The target was a DUF2313 domain-containing protein from Eubacteriales.

Target sequence: MQYNGMTPPFELISFEDMKKKQAEQYFVWYIDTIEQRIQNLEKYINLTGTRMVLDKTPNSLIELWDWFSNHIEVCTKDEQELMLELTMRPDWIKAHIMSDRRKLSLNTIMIAVDISAYFGEVFIKNNPNIYWGYLSKPKKLHGVNRPRLLGFAGDMSVYPYGRVEMCIWKTIETVDNMHLFNMYQVCLKMI

Starting nanobody, numbered sequentially along the chain: QVQLQESGGGLVQAGGSLRLSCAASGRTFSKYAIGWFRQAPGKEREFVATVSGDGSSTVYADFVKGRFTLSRDNAKNMVYLQMNSLKPEDTAVYYCGAIDWRFFYLDPSDYEYWGQGTQVTVSS

Predicted complex (target, then binder):
């Protein structure tokens, strides 16, 4: 069953290339759609036969990840993707890239994006000084111009999709319904 | 999961040396790059140095100017930051962080695991 990810009603360019107005436009749209993303995610999970209530408690992350662990789909990088990655990454990573051509399917990514919106909402509901924002610099920042959690100690921030993606790769290695909850606890230490 | 613990901080005179250690526990330490970061009071956490999972590649911040040397011993799950010719402006809490090879970035916000930090104080 295909997951219907949300797409903006305006042109979306590469996040690294966004100007201030484009990043702001995307951010406003993202914030305005968070609740719909959570409702879409909850509805989709229930249609798969799992009763789920996304109540924004930290414990809900355990049940969510238990469900998601069985819906992760992996596919293979094509030659163009592989060659691009080899030119963009440091030399010591090349052996890893050549031996592991796996990538996440689009369907998995679209679910993970909405899980990351939910993760952010769980965090904010339970930690009032944390808020949504975005960072435009440095340009090589993972998740540059993408919505992220701000308000951490030392001007640290958390890119929720990046954290969810880390949990996905951990799950591919070793299944554990605690991965996302443990990531929540890891991020709490950064407050 | 990876757990990190820094040690080796302390009080030192300007021009002196310290060796910081980052001890790691957990599976597959060698697939993590280990970075050192520092944070002075009222300042952002800033990059100092990072070493690749296999130890073959090291990146240093410009301000170290060859004063610091980063090394790793995967057999012992240790990373060492040798800090020479210390200056009062090197005074900070030093943190080690870990990031999976898939996500090798120099920004502190991208690092997944952190130690609790070790204080370095350089007196003039």
């Amino acid at each position: 069953m295909q997951y219907n990810g949300m797409t903006p009603p305006f042109e979306l360019i590469s996040f690294e290339d966004m100007k201030k107005k484009q990043a702001e436009q995307y951010f406003v749209w993202y914030i305005d759609t968070i609740e719909q993303r959570i409702q879409n995610l909850e509805k989709y999970i229930n249609l798969t036969g799992t009763r789920m209530v996304l109540d924004k408690t930290p414990n809900s992350l355990i049940e969510l990840w238990d469900w998601f662990s069985n819906h992760i789909e992996v596919c293979t990088k094509d030659e163009q993707e592989l060659m691009l990655e080899l030119t963009m990454r440091p030399d010591w990573i090349k052996a890893h890239i050549m031996s592991d051509r796996r990538k996440l399917s689009l369907n998995t990514i679209m679910i993970a994006v909405d899980i990351s919106a939910y993760f952010g909402e769980v965090f904010i509901k339970n930690n009032p000084n944390i808020y949504w924002g975005y960072l435009s610099k440095p340009k090589k920042l993972h998740g540059v111009n993408r919505p992220r959690l701000l308000g951490f100690a030392g001007d640290m921030s958390v890119y929720p999709y990046g954290r969810v993606e880390m949990c996905i790769w951990k799950t591919i290695e070793t299944v554990d319904n605690m991965h996302l909850f443990n990531m929540y606890q890891v991020c709490l230490k950064m407050i | 999961q990876v757990q990190l613990q820094e040690s080796g901080g302390g009080l030192v005179q300007a021009g002196g040396s310290l060796r910081l250690s980052c001890a790691a526990s957990g599976r597959t330490f060698s697939k993590y790059a280990i970075g050192w970061f520092r944070q002075a009071p009222g300042k952002e956490r800033e990059f100092v140095a990072t070493v690749s999972g296999d130890g073959s590649s090291t990146v240093y911040a410009d301000f170290v100017k060859g004063r610091f040397t980063l090394s790793r011993d995967n057999a012992k799950n240790m990373v060492y930051l040798q800090m020479n010719s210390l200056k009062p402006e090197d005074t900070a809490v030093y943190y080690c962080g870990a990031i999976d090879w898939r996500f090798f970035y120099l920004d502190p916000s991208d690092y997944e695991y952190w130690g609790q930090g070790t204080q370095v104080t350089v007196s003039s």

Every statement about binding came from a prediction, and the structures were likewise computed, not measured.

The first candidate, P to M at position 108 with E to D at position 112, was predicted to be tolerated, and the starting design remained the running best. Both CDR3 replacements preserved their contacts. M108 lay against target M156 as the proline had, and the shorter D112 still formed a salt bridge with target K170 while touching target M166 and M183.

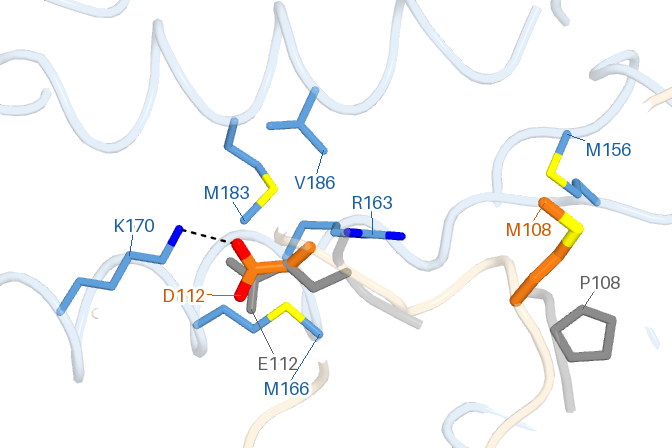
P to M at position 108 and E to D at position 112, with old side chains gray, new ones orange and target residues, including M156, M166 and K170, blue. Only one of the repeated predictions is pictured each time, with dashes for its possible hydrogen bonds; the text follows the consensus of the predictions, so the two can differ.

Pairing S to E at position 52 with E to L at position 112 gave a predicted loss. In CDR2, E52 added a hydrogen bond to target W92. L112 still packed against target M166 and M183 but could not pair with target K170. Since aspartate had been tolerated there, the missing negative charge was a plausible cause.

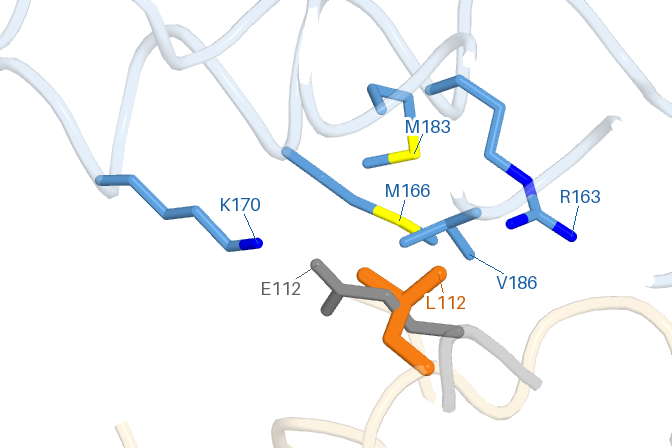
E to L at position 112, beside target R163, M166, K170 and M183.

With S to N at position 109 and Y to H at position 111, predicted affinity increased, and this became the running best. N109 kept the hydrogen bonds to target S157 but lost a backbone bond to target R163, while H111 retained its own. Framework Q39 gained a hydrogen bond to the backbone of target G154, and binder E44 no longer sat near target D155. Relief of that charge repulsion may have helped, but neither replacement could be credited alone.

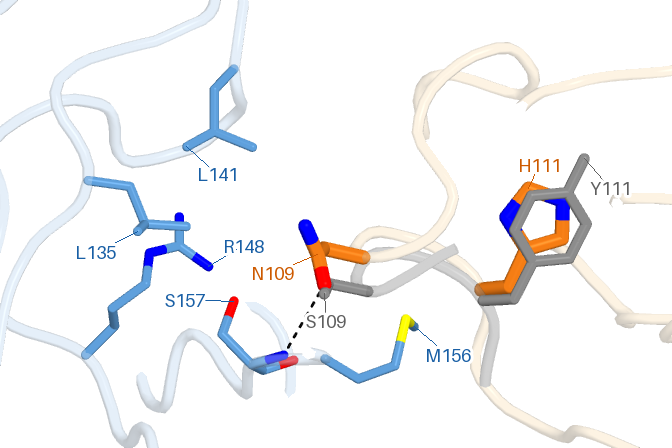
S to N at position 109 and Y to H at position 111, with target L141, M156 and S157.

Y to W at position 32 and N to Y at position 109 were predicted to destabilize the complex greatly. In CDR1, Y32 had only grazed target K170, and W32 found no lasting partner. Y109 exchanged the hydrogen bonds to target S157 for one to the backbone of target D155, lying against target M156 and S157. The ring seemed a poor substitute for a compact polar group.

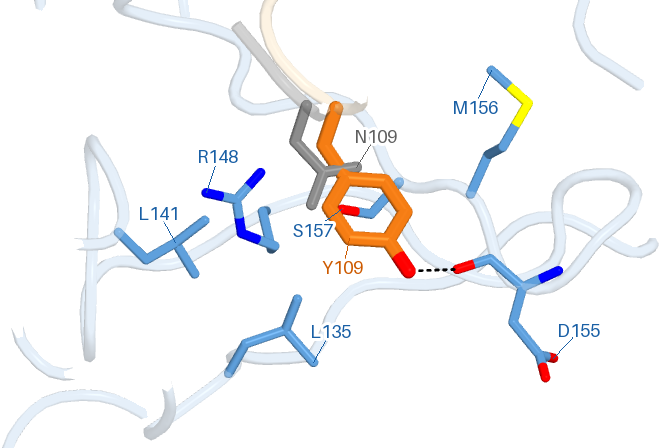
N to Y at position 109, near target D155, M156 and S157.

The next candidate combined D to K at position 110 with Y to W at position 113, for a large predicted loss. K110 reversed the charge beside target H142 and also touched target L141. Y113 had hydrogen-bonded to target K170 and rested on target V186, whereas W113 met target M156 in a shifted pose. Either change could have unsettled CDR3.

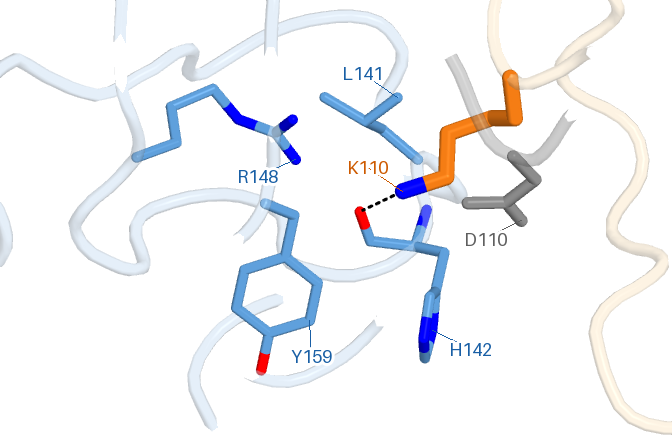
D to K at position 110, with target L141, H142 and R148.

W to F at position 101 together with Y to A at position 113 was predicted to be severely damaging. F101 kept the backbone bond to target R89 and contact with target I93 and H96, but no longer reached target I97 or D100. A113 lost the tyrosine's hold on target K170 and V186. Both smaller side chains gave up interactions, which probably accounted for the result.

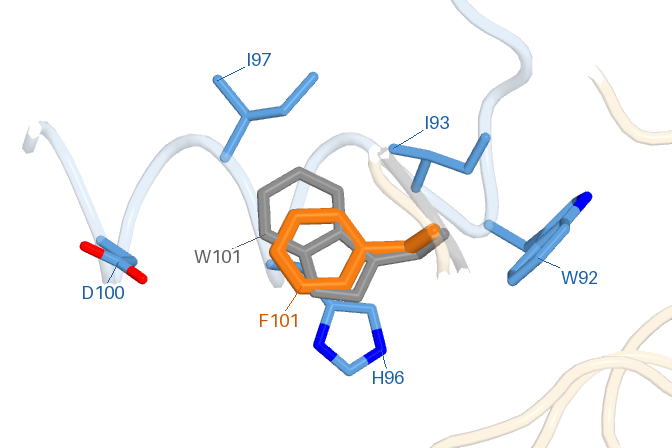
W to F at position 101, among target I93, H96, I97 and D100.

Predicted affinity decreased sharply with F to D at position 103 and E to A at position 112. The binder could not be placed reliably, so its new contacts were unknown. F103 had rested against target H142, E165 and M166, and E112 had paired with target K170. An acid near target E165 could have been repelled, and alanine could not supply the salt bridge.

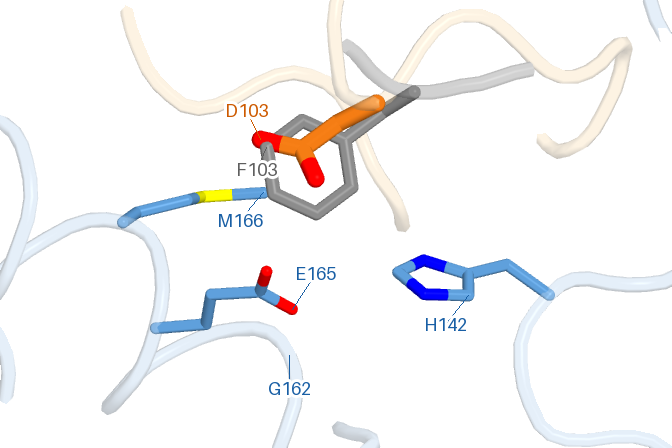
F to D at position 103, with target H142, E165 and M166.

T to D at position 28 and D to S at position 54 brought a predicted gain, and both entered the running best. Neither original residue had engaged the target consistently. S54 in CDR2 still did not, and D28 in CDR1 sat near the similarly charged target E173, so the local contacts did not explain the gain. Elsewhere, binder W101 and F104 picked up packing against target W92.

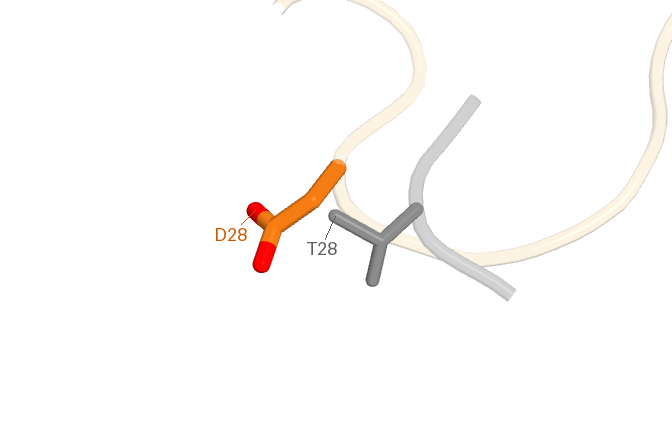
T to D at position 28, with no target residue close enough to be drawn.

K to L at position 31 with F to W at position 104 was predicted to be damaging. Leucine removed the CDR1 salt bridge to target E173 and made no stable contact in its place. W104 stayed on target W92 and I93 and added a backbone hydrogen bond to the former, but left target P90. The lost charge pair or the larger ring could have been responsible.

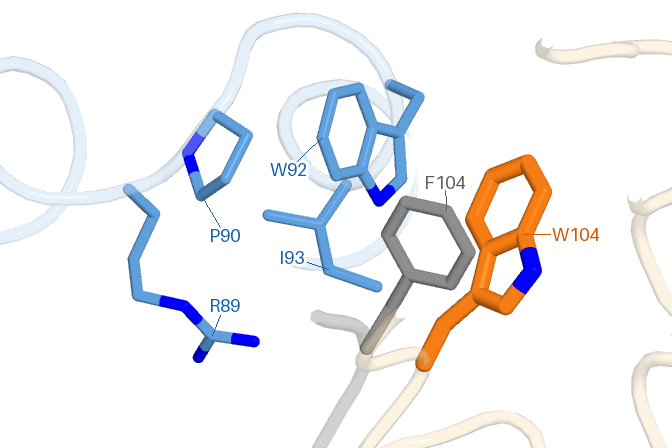
F to W at position 104, beside target P90, W92 and I93.

For N to Q at position 109 and Y to N at position 113, the result was a large predicted loss. Q109 preserved the hydrogen bonds to target S157 and added a backbone bond to target R163. N113, however, reached neither target K170 nor V186. This again pointed toward the tyrosine, although a cost from the longer glutamine could not be excluded.

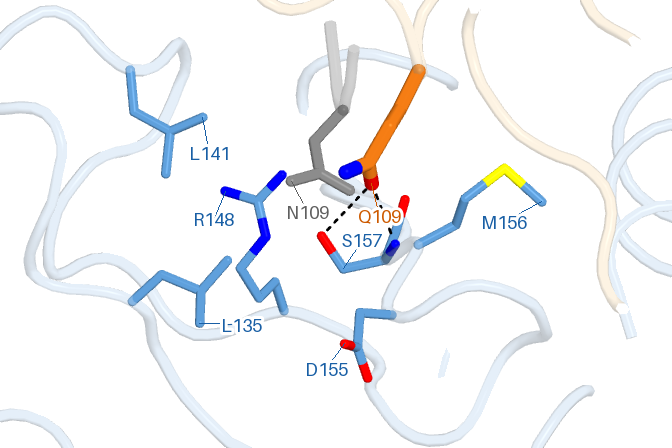
N to Q at position 109, near target D155, M156 and S157.

F to E at position 104 and Y to S at position 105 were predicted to stabilize the complex, making this the running best. E104 still lay against target P90 and I93, though no longer W92. S105 gave up contact with target H142, which binder D110 now packed against. Removing two aromatic rings may have let CDR3 settle differently, but the contacts offered no clear explanation.

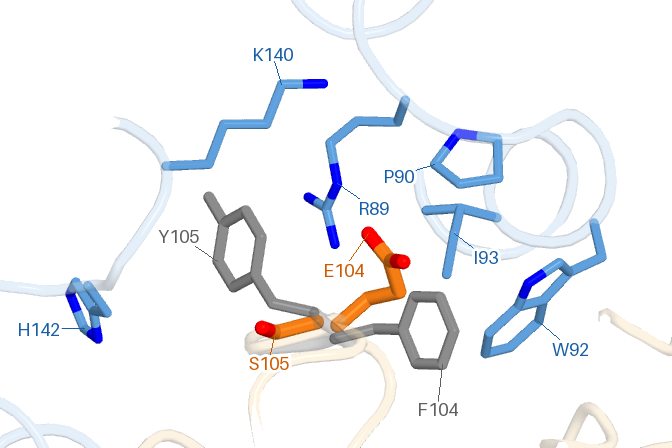
F to E at position 104 and Y to S at position 105, with target P90, W92, I93 and H142.

After W to Y at position 101 and E to N at position 104, predicted affinity decreased steeply. W101 had bonded through its backbone to target R89 and spanned target W92, I93, H96 and D100. Y101 held none of these contacts, and the pose moved. N104 touched target W92 and I93 instead of P90 and I93. As with phenylalanine earlier, a single ring at 101 appeared unable to replace the broad indole.

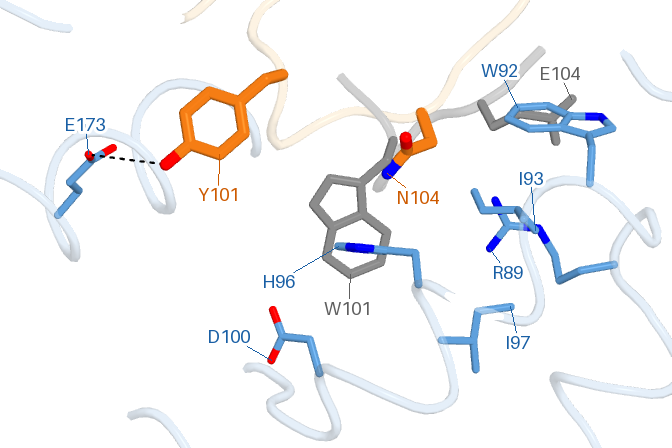
W to Y at position 101 and E to N at position 104, with target R89, W92, I93 and H96.

A candidate carrying S to Y at position 57 and R to Y at position 102 was predicted to be highly damaging. Position 57 in CDR2 stayed against target W92. Binder R102 had formed salt bridges with target D100 and E173. In an altered pose, Y102 hydrogen-bonded to target D100 and touched target H96 and W169, but a neutral ring probably suited that acidic pair less well.

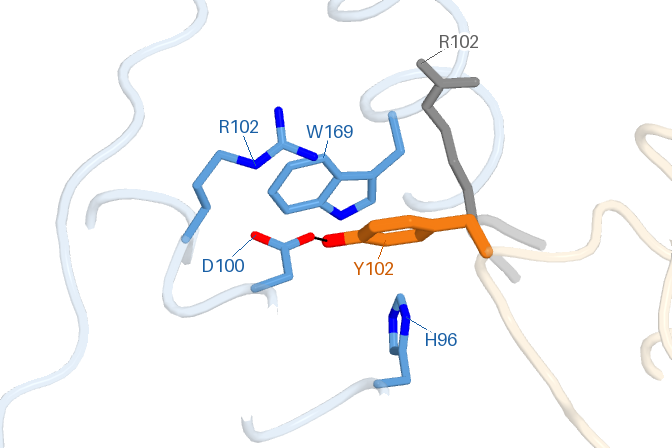
R to Y at position 102, with the old binder laid onto the new pose, near target H96, D100, R102 and W169.

R to W at position 27 and S to T at position 56 left predicted affinity essentially unchanged and were not retained. R27 had only brushed target T174, as had S56 target W92, and neither new residue made a persistent contact. These CDR1 and CDR2 positions seemed peripheral.

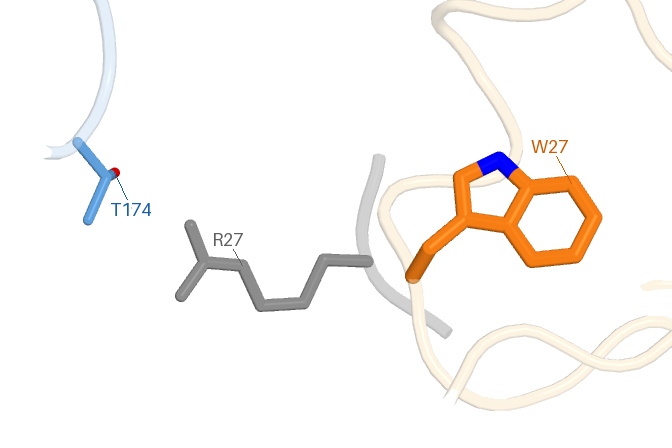
R to W at position 27, near target T174.

Combining N to K at position 109 with D to G at position 110 produced a large predicted loss. K109 touched target L135 instead of hydrogen-bonding to target S157. G110 lost the packing on target H142 and the hydrogen bond to its backbone, and scarcely reached target L141. The missing polar contacts, perhaps with glycine's added flexibility, were a likely cause.

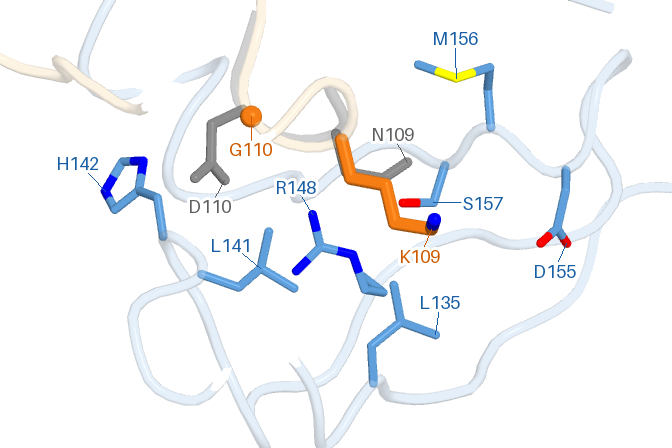
N to K at position 109 and D to G at position 110, with target L135, L141, H142 and S157.

S to M at position 57 and D to W at position 107 were predicted to be tolerated, leaving the running best as it was. M57 stayed against target W92, and W107 kept target L141 while extending to P138. Binder A33 and W101 lost contact with target W92, possibly offsetting the extra packing.

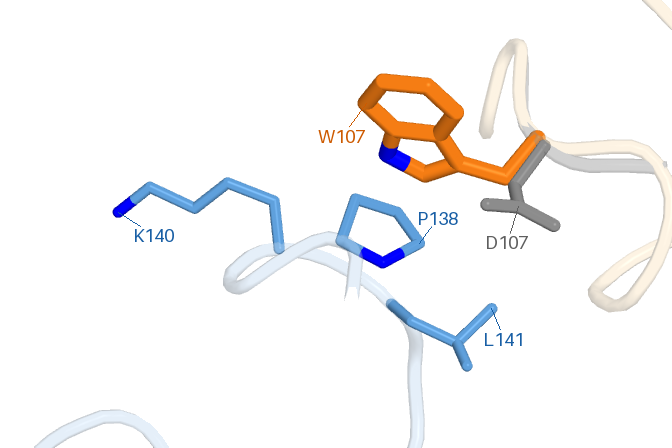
D to W at position 107, beside target P138, K140 and L141.

The best design overall showed a large predicted gain over the start and had a confidently modelled interface. It carried T to D at position 28, D to S at position 54, F to E at position 104, Y to S at position 105, S to N at position 109 and Y to H at position 111.

Final sequence: QVQLQESGGGLVQAGGSLRLSCAASGRDFSKYAIGWFRQAPGKEREFVATVSGSGSSTVYADFVKGRFTLSRDNAKNMVYLQMNSLKPEDTAVYYCGAIDWRFESLDPNDHEYWGQGTQVTVSS

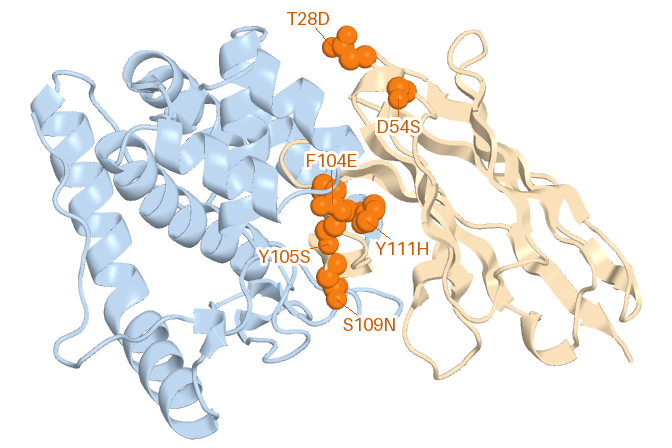
The whole final complex, with the target pale blue, the binder pale orange and side chains that differ from the start as orange spheres.

The predictions favored an interface carried mainly by CDR3, although replacements always came in pairs, so each position's preference remained an inference. They favored tryptophan at 101 against the target helix bearing W92, I93 and H96, arginine at 102 between target D100 and E173, and a nonpolar ring at 103 on target M166. Further along, they favored a compact hydrogen-bonding asparagine at 109 for target S157, aspartate at 110 for target H142, an acid at 112 for target K170, and tyrosine at 113 for target K170 and V186. Binder K31 added a salt bridge to target E173, while framework Q39, R45 and W114 lay around target G154 and M156.

Aromatic rings were dispensable at 104 and 105, and positions 27, 56, 57, 107 and 108 each accepted a change without predicted benefit. The changes to avoid, on these predictions, were shrinking W101, putting an acid at 103, placing long or bulky side chains at 109, replacing Y113, and removing the binder's charges at 31, 102, 110 or 112.